The target was a ferredoxin subunit of a nitrite reductase or ring-hydroxylating dioxygenase from Cyclobacteriaceae, or possibly one domain of that protein. Its binding site comprised strands, neighboring loops and a helical segment.

Target sequence: MKEFTVGNSQDQVISLFPERVIKRVALGEKILGVMRVGMEFYAFENSCPHRGASLLQANINGQGEIICPLHQYRFDLKTGQVKAGYCRDLEVFPAILTEDGLKITVPDS

Starting sequence of the 78-residue minibinder: GFYEEVKKIAEEAYEKAKKVFGDKFLEYEVVGLADNQVAITLNHLEDGGVYPQLLMLNKKDKDIEKLILDFFMTYEPQ

Here is the predicted structure of the unmutated complex.
């Protein structure tokens, strides 16, 4: 596991991630989607587990589920659990806002 | 410093990318976060949608010029 820190204060991080906007974030060679809701952050693989459709323009419903635009598969953004569809869970990554920035933990290579 | 180095490289990379992708680029910004950490934010326009992107750079990263160029030249299709 490798930890990346984005920014060095809460205010910087909030400025970088507008409310409810999925950004394609490059951390070294890792590419992932990151979205802020209030002071909570969600980091996830940017391709749908079903057929690899991009999640970067996906909608998020009122229950905190990301909806794949191709086949409307739904995944819980906190856990990655598939809620609609027959596929593996979405890979999600811990993303914790701290006083010293946003800490995102991803698997090594 | 590192911010000014990244800003110069980003400007060159943006100009190359703009020649290839034209009006699909809306804007970019280089944001100094710490002495050794800089972010580049970039918005692409494709088919009426905006594709927000962020590259995190640390001063110790290898091949910073390549990372920046690849970031501007790697366009998320459709």
């Amino acid at each position: 596991m490798k930890e990346f820190t984005v920014g060095n204060s809460q205010d910087q991080v909030i400025s970088l991630f507008p409310e409810r906007v999925i950004k394609r974030v490059a951390l070294g060679e890792k590419i992932l989607g990151v979205m802020r809701v209030g002071m909570e952050f969600y980091a996830f693989e940017n391709s749908c587990p079903h057929r690899g459709a991009s999640l970067l323009q996906a909608n998020i419903n009122g229950q905190g589920e990301i909806i794949c635009p191709l086949h409307q598969y739904r995944f819980d953004l906190k856990t990655g659990q598939v809620k609609a569809g027959y596929c593996r869970d979405l890979e999600v990554f811990p993303a914790i806002l701290t006083e010293d920035g946003l800490k995102i933990t991803v698997p090594d290579s | 410093g590192f911010y000014e180095e990244v800003k110069k490289i980003a400007e060159e990379a943006y100009e190359k990318a703009k020649k290839v992708f034209g009006d699909k680029f809306l804007e970019y910004e280089v944001v100094g976060l710490a002495d050794n950490q800089v972010a580049i934010t970039l918005n692409h326009l494709e088919d009426g949608g905006v594709y927000p992107q962020l590259l995190m750079l640390n001063k110790k990263d290898k091949d910073i010029e390549k990372l920046i160029l690849d970031f501007f030249m790697t366009y998320e299709p459709q």

In the starting model, the binder's third strand paired with the target backbone at R24 and A26 through binder P52, L54 and M56. Binder L33, on the first strand, rested against target G7, Q12 and L16, and binder Q37, on the second, hydrogen bonded to the backbone of target T5 and G7. All structures and effects described here were computed, and none was measured experimentally. Each design was made by substitution in the binder, starting from the best design so far, and was compared with it.

The loop substitution E76->Q was predicted to be neutral. The glutamate had no persistent contact with the target, and the glutamine only grazed target L56, so removing this peripheral charge appeared to matter little. The starting design was retained.

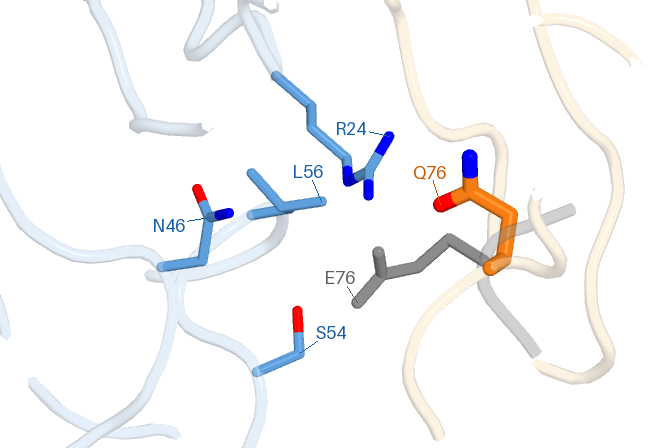
E76->Q is shown with target R24, N46, S54 and L56, with the old side chain in gray, the new one in orange and target residues in blue. The close-ups each come from a single predicted structure, whose polar contacts are dashed; the text goes by what most predictions agree on, which may be fewer bonds.

With M56->L, on the third strand, the modelled interface improved greatly. Like methionine, leucine lay against target V6 and L27 and kept the backbone hydrogen bond with target A26, while binder L54 gained contact with target F17. The branched, less flexible leucine may have fitted this hydrophobic patch more snugly. The substitution was carried forward.

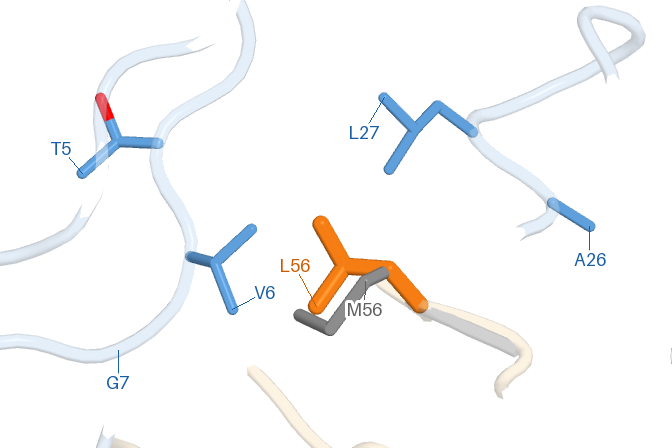
M56->L is shown with target T5, V6, G7, A26 and L27.

L56->Y/P77->L was computed to be strongly unfavorable and was discarded. Tyrosine preserved the leucine's contacts, reached target F4 and hydrogen bonded to the backbone of target T5. Binder loop position 77 had no lasting target contact as either residue. The added contacts did not explain the result; the ring may have been too bulky, although an effect of losing the proline could not be excluded.

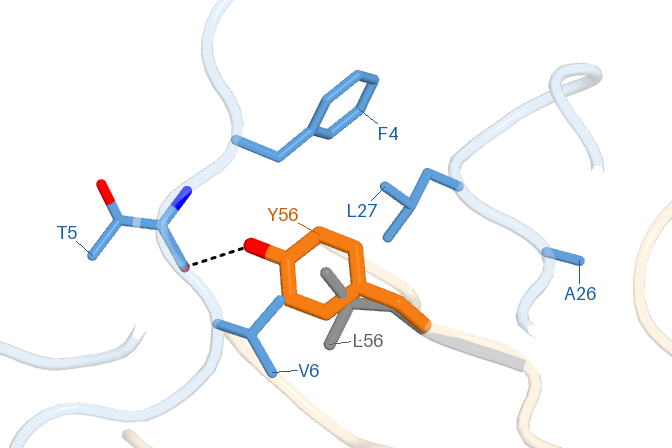
L56->Y is shown with target F4, T5, V6, A26 and L27.

The design carrying L54->R, on the third strand, was expected to be a much weaker binder. Leucine had sat among target L16, F17, K23 and V25, whereas the variant could not be placed reliably on the target. A long, charged side chain was probably ill suited to this largely nonpolar pocket, and leucine was kept.

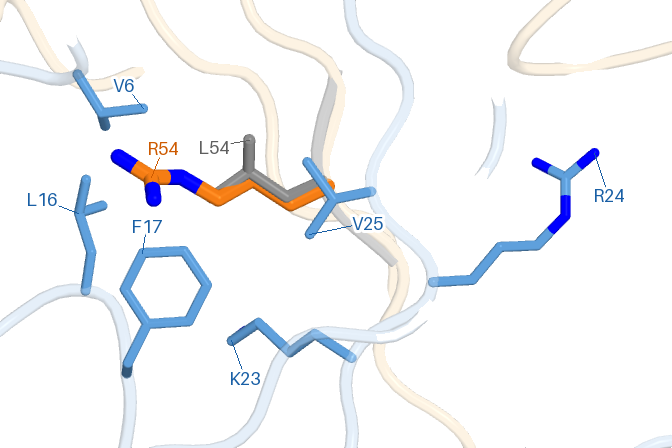
L54->R is overlaid on the earlier design's pose, near target L16, F17, K23 and V25.

T41->M/G49->N, on the second and third strands respectively, left the modelled interface about as good as before. Methionine settled against target L16 and asparagine against target Q57, where the original residues had made only glancing contact. However, binder P52 lost contact with target V21, and binder L54 with target F17. Gains and losses may have cancelled, and neither substitution was kept.

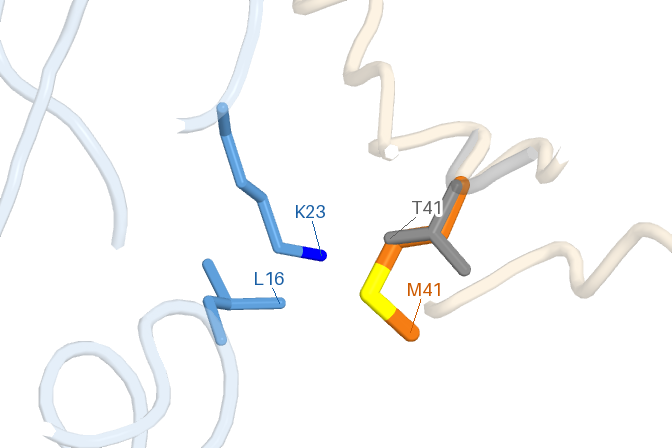
T41->M is shown with target L16 and K23.

G32->Q/L56->F was predicted to be strongly deleterious and was set aside. Binder position 32, on the first strand, only brushed target Q12 before and after. Phenylalanine retained the leucine's contacts and extended to target L16, F17 and V25. Binder L55 and L67 gained contact with target A26 and G28, respectively, while binder P52 lost target V21. The ring may have crowded the pocket used by binder L54, but the two substitutions were not tested separately.

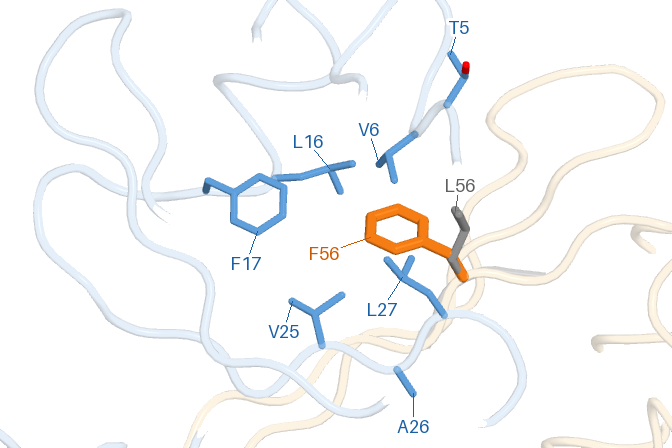
L56->F is shown with target V6, L16, F17, V25 and L27.

L33->Q/Q53->D was expected to hurt considerably and was not adopted. Binder L33 had covered target G7, Q12 and L16, and binder Q53, on the third strand, had hydrogen bonded to target R24. The variant had no dependable binding pose, even though aspartate could in principle pair with arginine. Loss of the leucine's nonpolar surface was a plausible cause, but the aspartate may also have contributed.

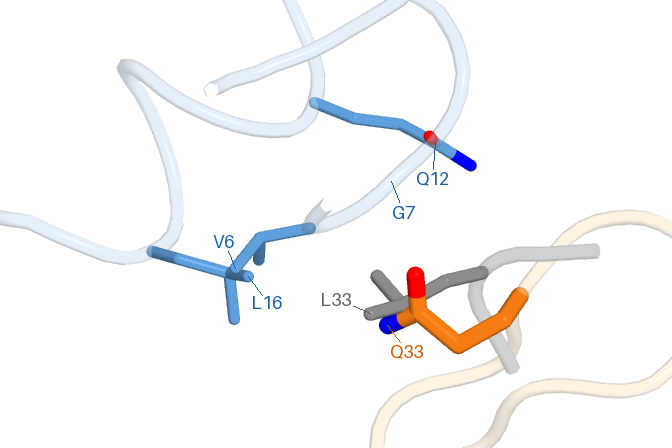
L33->Q is overlaid on the earlier design's pose, near target V6, G7, Q12 and L16.

With A34->Q/L54->M, the modelled interface deteriorated. On the first strand, where alanine had scarcely reached target N8, glutamine lay against it and hydrogen bonded to the backbone of target G7. Binder L55 also gained contact with target A26. Methionine kept the strand pairing and the contacts with target L16, F17 and V25, but lost target K23. A poorer fit of methionine may have outweighed the gains, though its effect was not isolated. Both substitutions were dropped.

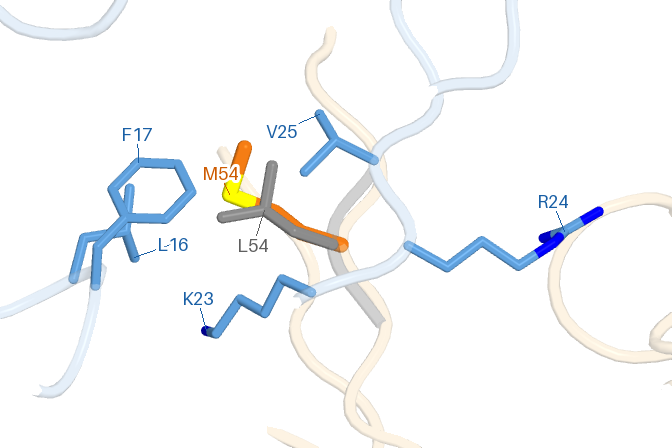
L54->M is shown with target L16, F17, K23, R24 and V25.

Q53->S/P77->N was computed to make no appreciable difference and was not retained. The short serine lost the glutamine's hydrogen bond and most of its contact with target R24, and binder position 77 remained uninvolved. The contacts of binder P52 with target V21 and binder L54 with target F17 also lapsed. The side-chain hydrogen bond therefore appeared dispensable.

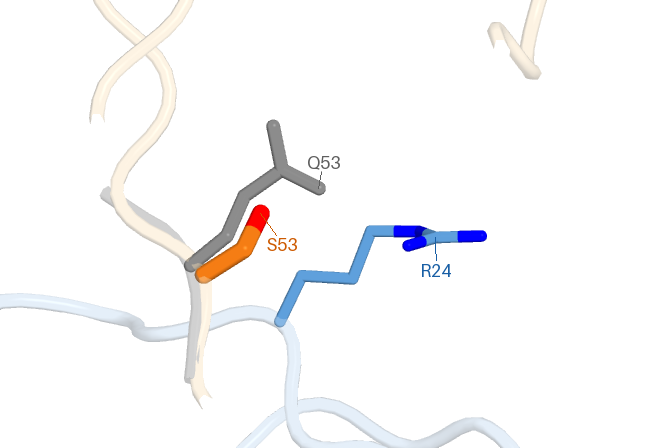
Q53->S is shown with target R24.

Q53->W was predicted to be neutral. Tryptophan lay against target R24, as aromatic rings often do with arginine, but did not reproduce the hydrogen bond. Together with the serine design, this suggested that the position tolerated very different sizes. Glutamine stayed in place.

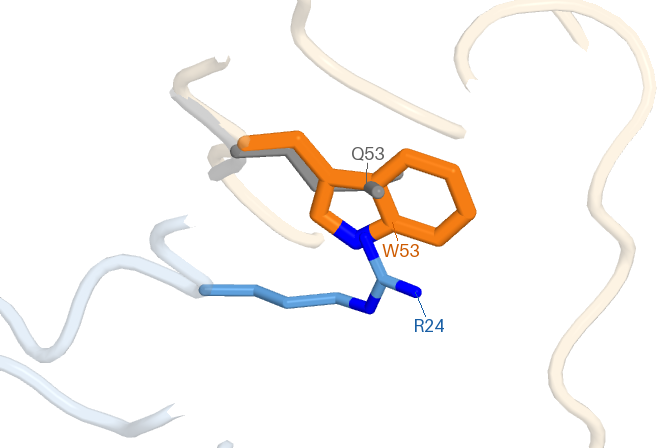
Q53->W is shown with target R24.

The second-strand substitution Q37->L was computed to be highly unfavorable. The glutamine amide had hydrogen bonded to the backbone of target T5 and G7, which a leucine side chain cannot do, and no reliable complex was obtained for the variant. These bonds probably helped to anchor the binder, and glutamine was kept.

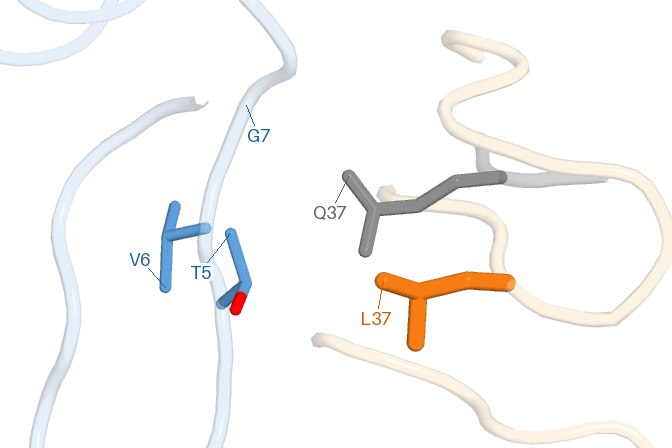
Q37->L is overlaid on the earlier design's pose, near target T5, V6 and G7.

With P52->W, on the third strand, the modelled interface deteriorated sharply. Tryptophan contacted target V21 and K23 and paired with the backbone of target R24, just as proline had, so the contacts offered no explanation. Proline was retained.

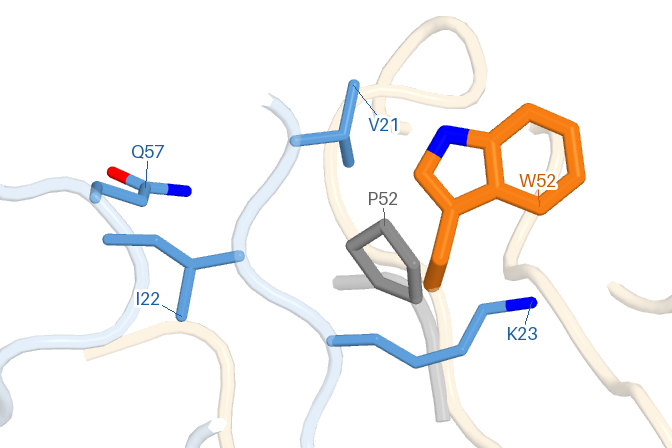
P52->W is shown with target V21, I22, K23 and Q57.

The design carrying P52->Y/Q78->Y was expected to bind about as well as the best design so far, which it did not replace. Binder Y52 preserved the proline's contacts, and binder Y51 gained contact with target L56. The binder's terminal residue only skimmed target G52 and S54 in either form. Unless the second substitution masked a penalty, an aromatic ring as such seemed acceptable at binder position 52.

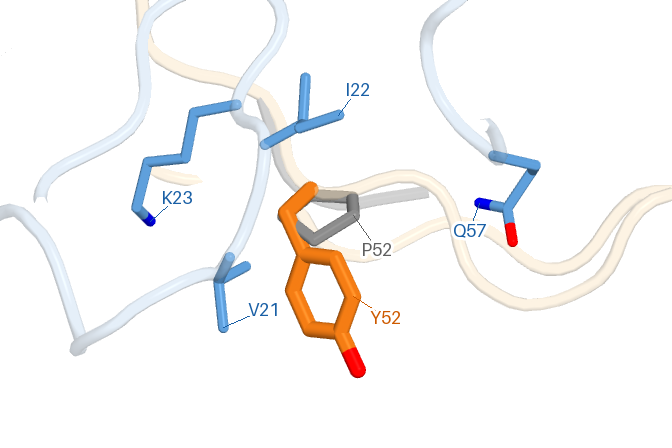
P52->Y is shown with target V21, I22, K23 and Q57.

The loop substitution F25->V was predicted to be beneficial. Neither residue made sustained contact with the target, but binder Y51 gained contact with target L56, and binder L55 with target A26. The effect was presumably indirect, perhaps through a small adjustment in how the binder presented its third strand. This became the best design so far.

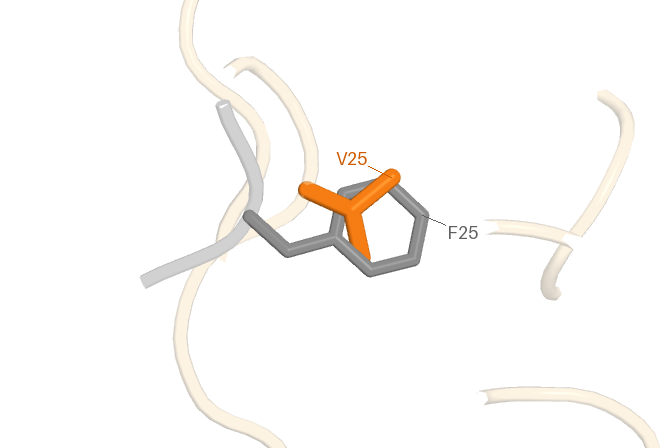
F25->V is shown, with no target residue close enough to be drawn.

L54->F/E76->L was expected to hurt severely and was discarded. Binder L54 had been seated against target L16, K23 and V25, whereas binder E76 had only lightly touched target R24. The variant's position on the target was too uncertain to assign contacts. An oversized ring in the leucine's pocket seemed the likelier cause, although the loop substitution could have played a part.

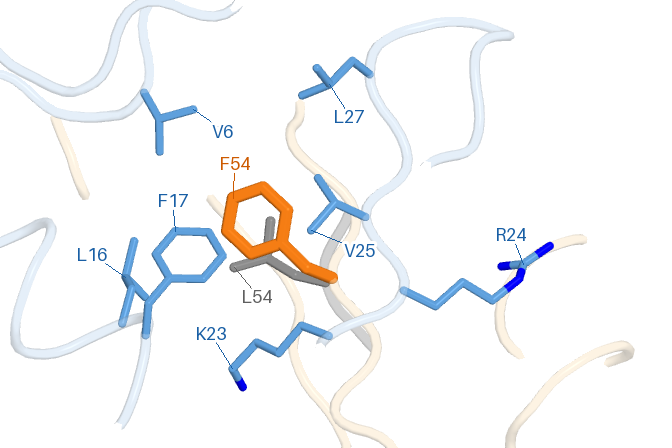
L54->F is overlaid on the earlier design's pose, near target L16, F17, K23 and V25.

G49->K/E76->P gave a design expected to be a stronger binder. On the third strand, lysine lay against target Q57, where glycine had made no stable contact. In the loop, proline gave up the glutamate's marginal contact with target R24. The longer side chain may have added useful surface, or proline may have stiffened the loop, but neither could be credited alone. Both were carried forward.

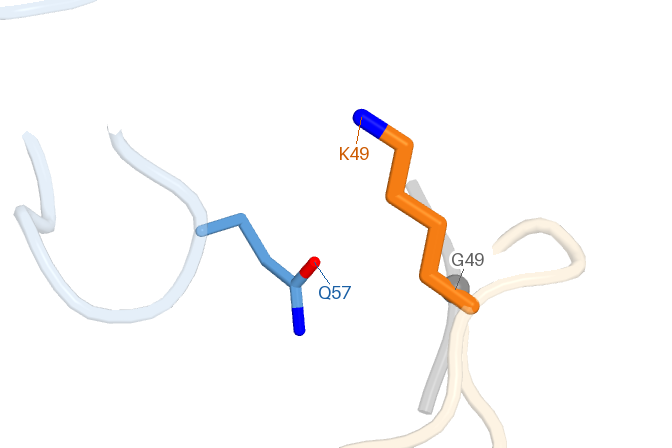
G49->K is shown with target Q57.

The best design overall thus carried F25->V/G49->K/M56->L/E76->P. It was expected to be a much stronger binder than the starting design, and its interface was predicted with confidence.

Final sequence: GFYEEVKKIAEEAYEKAKKVFGDKVLEYEVVGLADNQVAITLNHLEDGKVYPQLLLLNKKDKDIEKLILDFFMTYPPQ

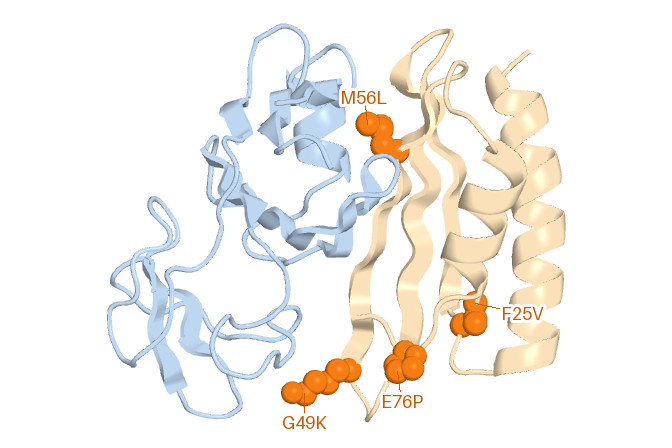
The whole final complex is shown with the target in pale blue, the binder in pale orange and the side chains that differ from the start as orange spheres.

Overall, the predictions favored a binder strand paired with the backbone of target R24 and A26, with leucine at binder position 54 facing target L16 and V25, and another at position 56 facing target V6 and L27. Designs with methionine or an aromatic residue at either position, or arginine at 54, fared worse, although several carried a second substitution. The predictions also favored glutamine at binder position 37, bonding to the backbone of target T5 and G7, and, less certainly, leucine at 33 against target Q12 and L16.

Around this core, binder position 53 accepted glutamine, serine or tryptophan, and position 52 accepted proline and apparently tyrosine, but not tryptophan. Valine at binder position 25 was favored, as was lysine at 49, beside target Q57, in combination with proline at 76. Additional contacts alone did not ensure a better modelled interface, and the predictions argued against putting charge or bulky rings in place of the central leucines, or replacing the anchoring glutamine with a nonpolar residue.